Interviewer: The target is a spore coat protein U/FanG domain-containing protein from Deinococcus.

Target sequence: MKQFLTTALLLSGSALAATSTGTLTINATVNASCTLASTTLNLGNYNFVSGSAGTANLAVTCNVPTLFTVTADNGQNYSGGLRMKHSTLDKYLNYTMVTTPVGFGVGAVPLVGGDFSTDVTVLVTATGAQVASAGTYTDVVTLTLEY

Starting minibinder: GKNRSLADYPPKEVKKAGKELIKELKDIMKSGLPPKYVLSSLNNAIKSLIKLIRFFKESELKEKTKEIQKVLKKTLKEIIKQLKKYKKKVQ

Backbone model:
Amino acid sequence: MKQFLTTALLLSGSALAATSTGTLTINATVNASCTLASTTLNLGNYNFVSGSAGTANLAVTCNVPTLFTVTADNGQNYSGGLRMKHSTLDKYLNYTMVTTPVGFGVGAVPLVGGDFSTDVTVLVTATGAQVASAGTYTDVVTLTLEY
Amino acid sequence: GKNRSLADYPPKEVKKAGKELIKELKDIMKSGLPPKYVLSSLNNAIKSLIKLIRFFKESELKEKTKEIQKVLKKTLKEIIKQLKKYKKKVQ
């Protein structure tokens, strides 16, 4: 009868090492960065009765969601209004341009890759009833993206 | 210039921008411009707002951007209303 071992001696056996922890706080800033695509809009043939008109979509691509505005200058041939210039003559064709000046840009956080883009739509109209020499007319408008 | 993320905007500024967008779209709707252009402008605004709301809702920015999301949803709802009105007007 009897007895036993004082096995209680063993259970002090958690051999714990002293540990210490610290933290490292790491900060970074990602600024918005956007691009506005360039494009060429061809109105095609000018009709004296109906004029000509066309639309272009220009992509605004941002790395993060952002708020932007788009403004246009007066092109290279402005005189009391927007004008396209004949390729060889001192002759002009009047036009108007409409844009949406405010938009919300969408950036991609690439979980699966790829940027999100938002289209800015531009409408260009050369009104009818203009007396125009035959030939090709051109203007260049600079669009400014502010974000 | 700015160059900050939309997530860092005060909600008041996002609301102002939303109101400006709605005003511009309404002016375009009343302008007599071609329906294709008007519809494209309305649809582009709607698509952009849907993408923004989804991005914030499904990201780690969800709680930070909660008020911005409310403003964007309100803006989206108004623009959808305007799209429906315009479609009825032009057939």

Designer: All structures and binding effects here are predictions, not experimental measurements.

Interviewer: The first trial changes the binder with Ser40Ala, Leu49Ile, Lys51Asp and Phe56Ile. What happens?

Designer: The design is far less likely to bind, by the model, so the start remains the current lead. Originally, Leu49 rests on target Phe104 and Phe56 on target Pro65, while Ser40 and Lys51 only graze the target. The variant cannot be placed reliably, and no single change can be blamed.

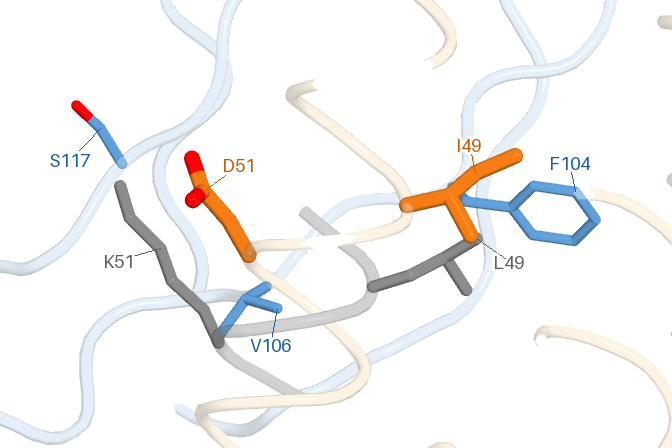
Lys51Asp and Leu49Ile, with old side chains gray and new ones orange, beside target Phe104, Val106 and Ser117 in blue. These views use one predicted model apiece and draw its polar contacts as dashes; the text follows the consensus of the predictions, so the two can differ.

Interviewer: What about Leu33Tyr, in the loop before helix 2?

Designer: It is predicted to be beneficial and is carried forward. Both side chains lie against target Val98 and Leu123, and binder Tyr37 now also reaches target Val122. The broader ring may cover this hydrophobic strand surface better.

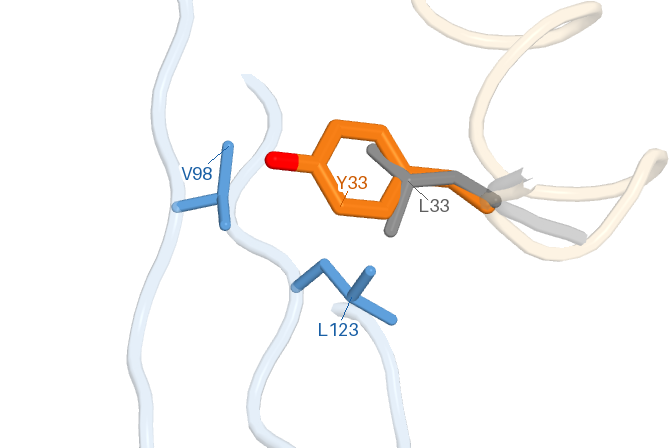
Leu33Tyr beside target Val98 and Leu123.

Interviewer: And Leu6Ile with Tyr37His?

Designer: The modelled interface deteriorates sharply. In the current lead, Leu6 nestles against target Pro65, Thr66 and Phe104, while Tyr37 covers target Thr55, Val98 and Thr121 through Leu123. Altered branching or a smaller, more polar ring could spoil these fits, but there is no dependable pose to inspect.

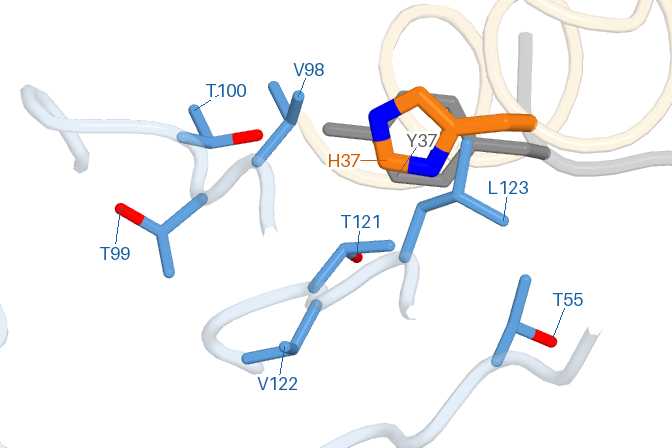
Tyr37His among target Thr55, Val98, Thr121 and Leu123.

Interviewer: How do Tyr9Lys and Ser40Glu fare?

Designer: They are predicted to be neutral together and are not kept. Lys9 leans on target Leu67 as the tyrosine does, and Glu40 adds a hydrogen bond to target Thr55. That gain may be offset by binder Leu6 leaving target Thr66 and binder Ser48 losing its bond to the target's Phe104 backbone.

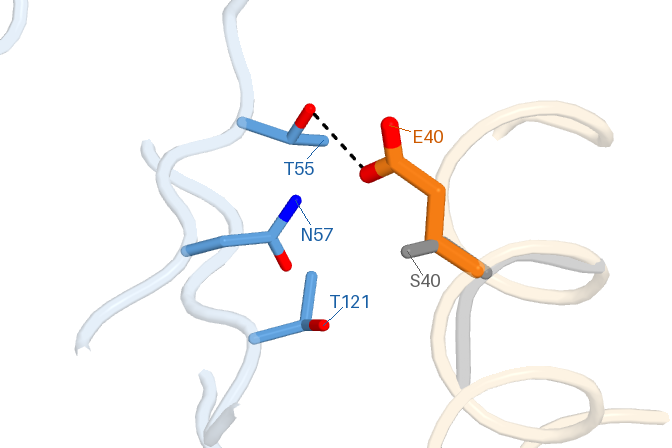
Ser40Glu near target Thr55, Asn57 and Thr121.

Interviewer: What comes of Arg4Lys and Leu52Val?

Designer: The modelled interface improves, and both enter the current lead. Loop position 4 stays marginal, brushing target Ala32. On helix 2, Val52 keeps target Pro65 and Val106 but no longer reaches Phe104. These contacts don't explain the gain.

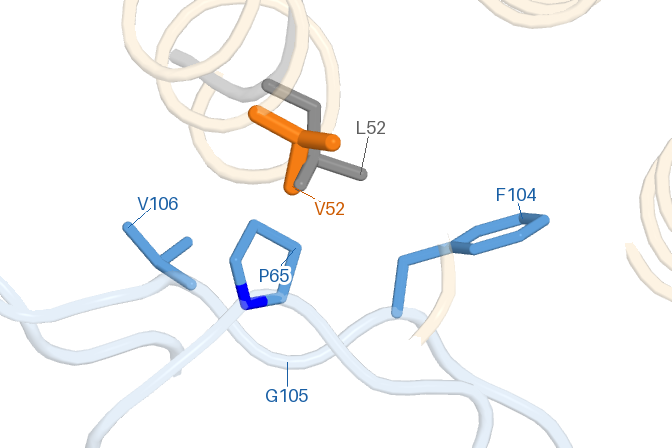
Leu52Val beside target Pro65, Phe104 and Val106.

Interviewer: What does Leu6His do?

Designer: It is predicted to be strongly deleterious. Leu6, in the binder's opening loop, makes a backbone hydrogen bond with target Pro65 and fits against Pro65, Thr66 and Phe104. With histidine, no convincing complex emerges. This largely nonpolar spot probably suits leucine better than a flat, polar ring.

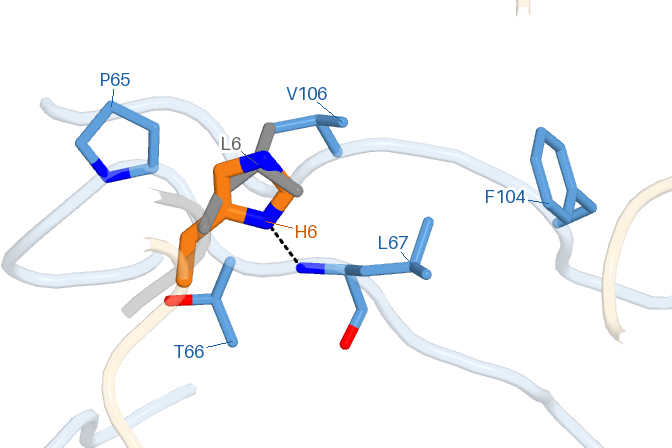
Leu6His beside target Pro65, Thr66 and Phe104.

Interviewer: The next trial combines Val14Leu, Tyr37Ser, Ser41Asn and Glu58Arg. The result?

Designer: By the model, it is less likely to bind than the current lead. Ser37 hydrogen-bonds to target Thr55 and retains Leu123, but gives up Val98, Thr121 and Val122. Asn41 settles against target Thr121, Leu14 only skims the surface, and position 58 makes no lasting contact. Losing the ring is a plausible cause, though it isn't isolated.

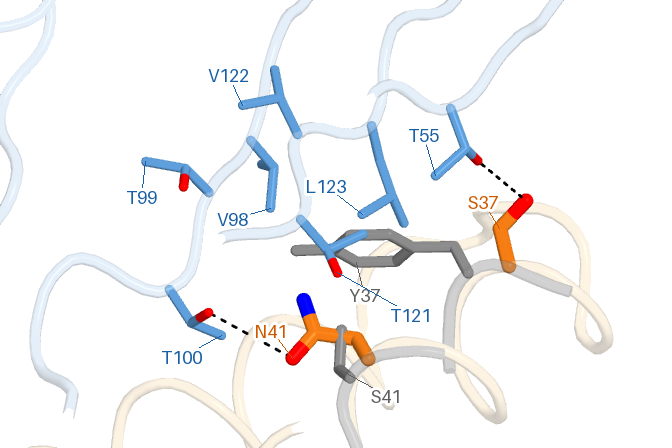
Tyr37Ser and Ser41Asn near target Thr55, Val98, Thr121 and Leu123.

Interviewer: And Lys4Arg, Leu21Gln, Tyr37Phe and Phe55Tyr?

Designer: The modelled interface improves greatly, making this the current lead. On helix 1, Gln21 keeps leucine's contact with target Phe104 and adds Val102, while binder Glu24 gains target Thr100. Phe37 covers the same patch as before, Tyr55 still lies on target Pro65, Gly107 and Val109, and the restored Arg4 remains peripheral. This trial alone cannot apportion the credit.

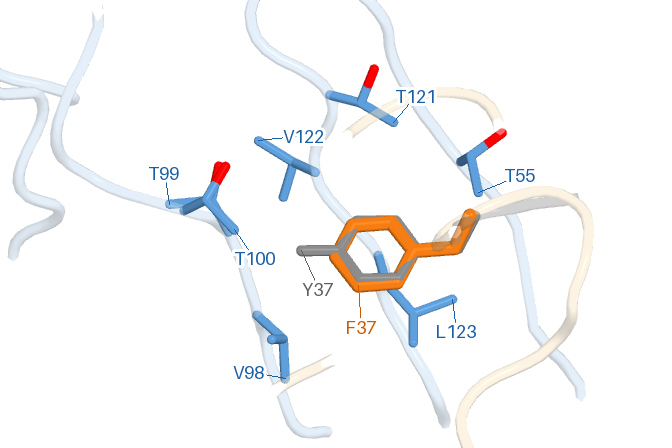
Tyr37Phe among target Thr55, Val98, Thr121 and Leu123.

Interviewer: What happens with the reversal Phe37Tyr alone?

Designer: Binding becomes far less likely, by the model, so Phe37 stays. Both rings touch the same target residues, but binder Ile28 loses target Thr100, and binder Asn44 loses its bond to the target's Asp119 backbone, despite gains around Phe104. The hydroxyl may be costly to bury or may nudge helix 2. This suggests Phe37 contributes to the previous gain.

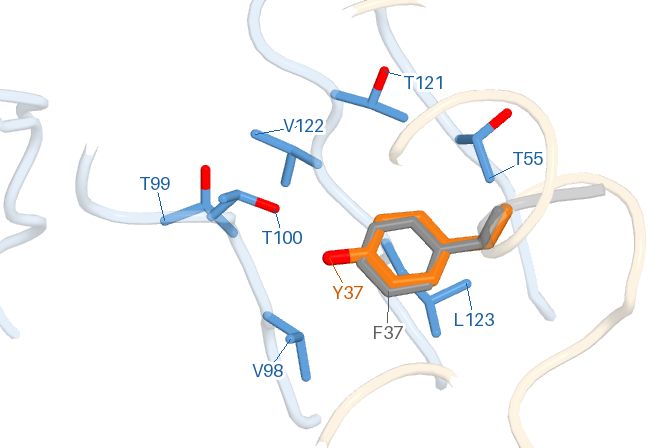
Phe37Tyr among target Thr55, Val98, Thr121 and Leu123.

Interviewer: How about Glu24Ala and Leu25Ser, on helix 1?

Designer: The pair is predicted to be highly deleterious. Glu24 lies along target Thr100, Pro101 and Val102 and hydrogen-bonds to the Val102 backbone, while Leu25 just reaches target Thr100. Neither replacement holds a contact, so they are probably too short to bridge the gap.

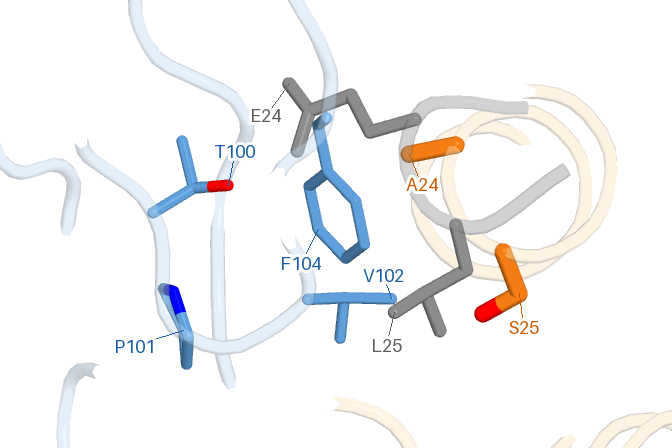
Glu24Ala and Leu25Ser near target Thr100, Pro101 and Val102.

Interviewer: And Gln21Phe?

Designer: The modelled interface deteriorates. The ring keeps glutamine's contacts with target Val102 and Phe104 and adds Thr100 and Gly103. However, binder Glu24 loses target Thr100, and binder Ser48 and Lys51 lose hydrogen bonds to target Thr118 and Asp115, respectively. Extra bulk in one place seems to unsettle the fit elsewhere.

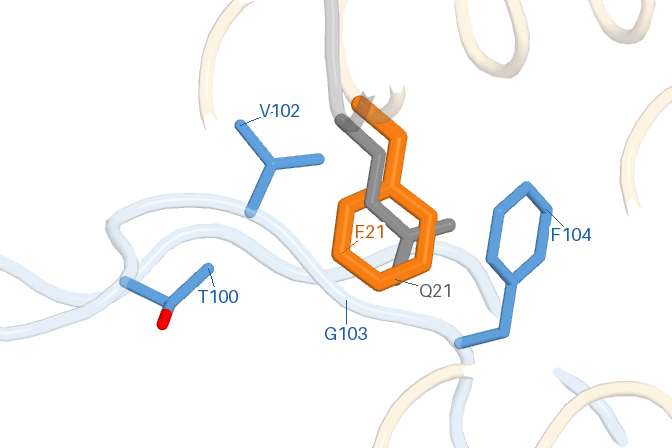
Gln21Phe beside target Thr100, Val102, Gly103 and Phe104.

Interviewer: What follows from Asn3Gly, Leu25His, Phe37Val and Ser40Tyr?

Designer: That design is much less likely to bind, by the model. Val37 retains only target Thr55 from the ring's broad patch. Tyr40 hydrogen-bonds to target Asp119, but binder Asn44 loses its bond to target Thr121. Gly3 preserves backbone pairing with target Ala32, and His25 hardly engages. Uncovering the hydrophobic patch may be the main cost.

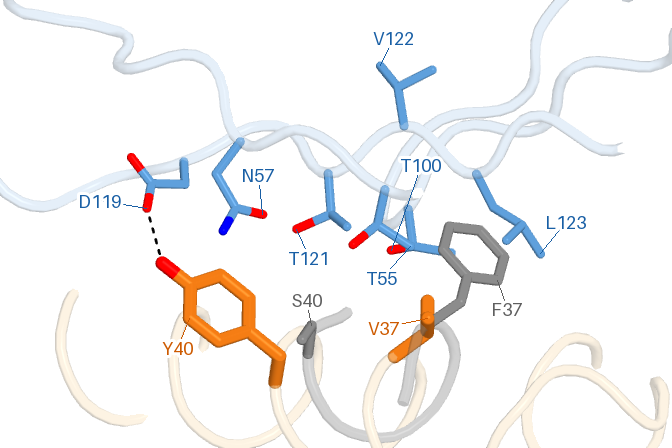
Phe37Val and Ser40Tyr near target Thr55, Asn57, Asp119 and Leu123.

Interviewer: How do Gln21Lys and Ser40Asn compare with the current lead?

Designer: They are predicted to be strongly deleterious. Lys21 bonds to the backbone of target Val102 but leaves Phe104, and Asn40 sits more loosely on target Thr121 than serine does. Binder Asn44 also loses its bond to target Asp119. Either change could be responsible.

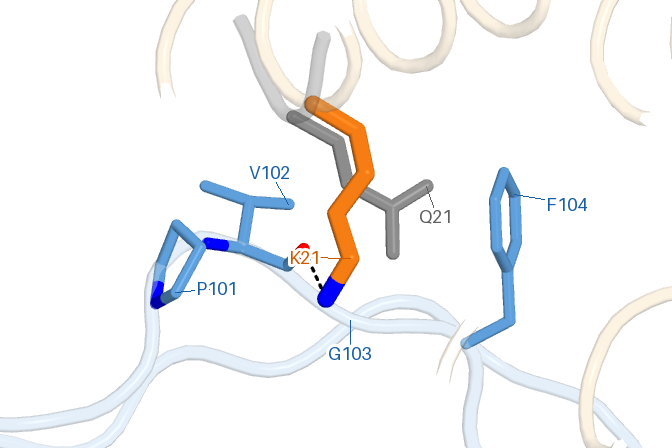
Gln21Lys beside target Val102 and Phe104.

Interviewer: What about Leu6Ser, Gly18Ala, Leu49Pro and Leu72Ala?

Designer: The modelled interface deteriorates severely, and the binder shifts. Ser6 hydrogen-bonds to target Pro65 but lacks leucine's packing. Ala18 and Ala72 only brush target Phe104, which Leu72 meets firmly. Pro49 still touches that ring, but proline tends to disrupt helices, so several causes are plausible.

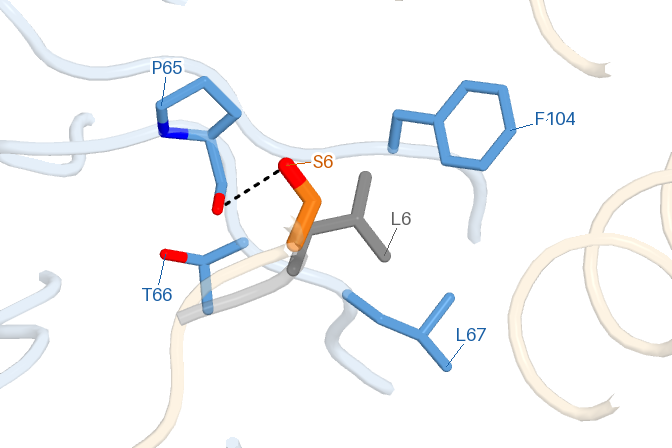
Leu6Ser beside target Pro65, Thr66 and Phe104.

Interviewer: What does Glu24Asp do?

Designer: It is predicted to be neutral, and the current lead keeps Glu24. The shorter acid still meets target Thr100 and Pro101 but loses Val102, including the backbone hydrogen bond. That bond therefore appears dispensable.

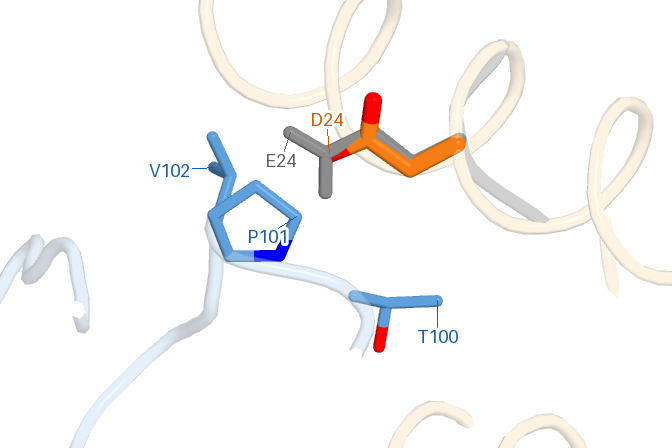
Glu24Asp beside target Thr100, Pro101 and Val102.

Interviewer: And Tyr9Phe with Leu72Glu?

Designer: By the model, binding is far less likely. Phe9 keeps the contact with target Leu67, but Glu72, on helix 3, leaves target Phe104, as does binder Gln21. A charge in place of a hydrophobic partner for that ring is the likelier cause, although the changes aren't separated.

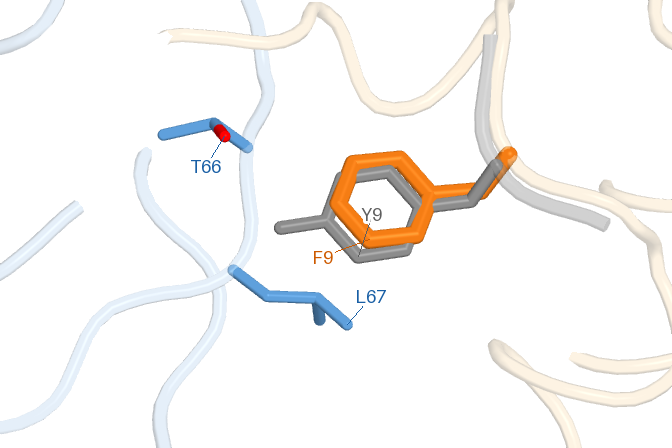
Tyr9Phe beside target Thr66 and Leu67.

Interviewer: How does the trial of Asn44Phe and Leu72Val turn out?

Designer: The modelled interface deteriorates greatly. Asn44 hydrogen-bonds to target Thr121 and the Asp119 backbone. Phenylalanine lies against target Asn57 and Asp119, but its ring cannot make those bonds. Val72 still meets target Phe104, so the lost bonds may matter more, though the smaller valine could contribute.

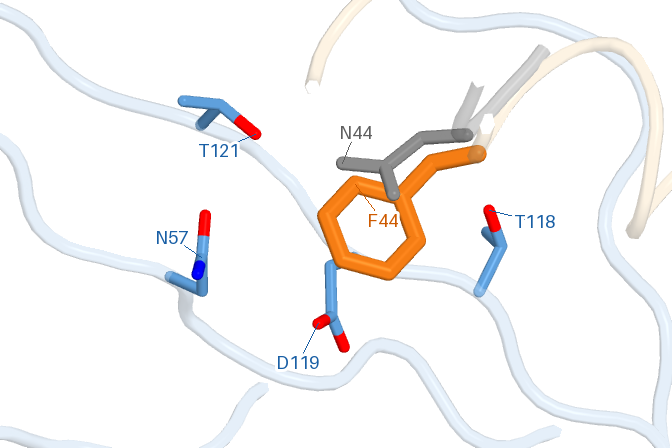
Asn44Phe near target Asn57, Asp119 and Thr121.

Interviewer: What of Leu6Gln, Gln21Phe, Ser48Asn and Tyr55Ser?

Designer: Together they are predicted to be highly deleterious, and no trustworthy arrangement emerges. They replace the leucine at target Pro65, the serine bonded to target Thr118 and the ring over target Gly107 and Val109. Gln21Phe is also unfavorable alone, but each change's share is unknown.

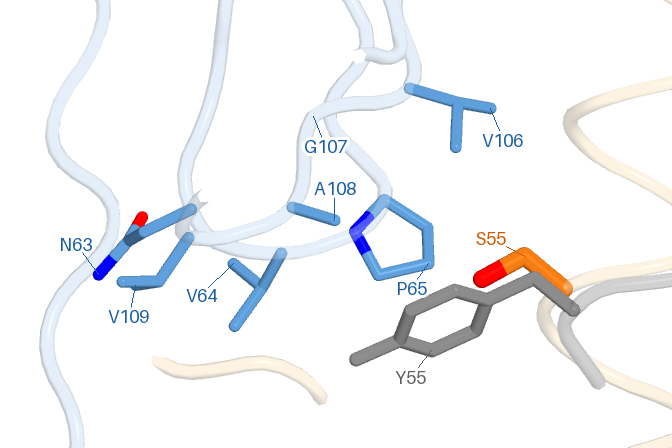
Tyr55Ser near target Pro65, Gly107 and Val109.

Interviewer: Which design is best overall?

Designer: The one from the eighth trial, which differs from the start by Leu21Gln, Leu33Tyr, Tyr37Phe, Leu52Val and Phe55Tyr. By the model, it is far more likely to bind than the start, and its interface is confidently predicted.

Its sequence: GKNRSLADYPPKEVKKAGKEQIKELKDIMKSGYPPKFVLSSLNNAIKSLIKVIRYFKESELKEKTKEIQKVLKKTLKEIIKQLKKYKKKVQ

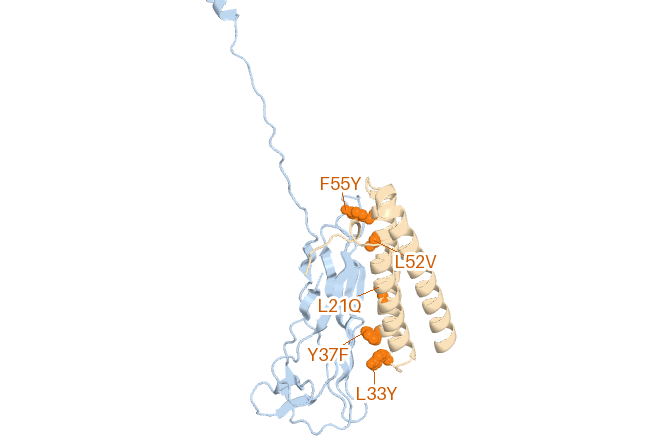
The final complex, with the target pale blue, the binder pale orange and side chains that differ from the start as orange spheres.

Interviewer: What does this target want from a binder?

Designer: The predictions favor hydrophobic cover in two regions. On the target strands around Val98 and Leu123, they favor aromatic binder residues, with tyrosine over leucine at 33 and phenylalanine over tyrosine at 37. Around target Pro65 and Phe104, they favor binder Leu6, accompanied by Leu49, Val52, Tyr55, Phe56 and Leu72, though evidence for those companions comes only from combined changes.

Between these regions, the favored binder side chains are polar: Gln21 by target Val102 and Phe104, either acid at 24 by target Thr100 and Pro101, and Asn44 bonding to target Asp119 and Thr121. The modelled complex also has binder Ser48 bonded to target Thr118 and binder Lys51 in a salt bridge with target Asp115.

The predictions most directly disfavor histidine at binder position 6, phenylalanine at 21 and an added hydroxyl at 37. Less directly, they argue against small residues at 24 or 37, a nonpolar ring at 44, proline in helix 2 and a charge at 72.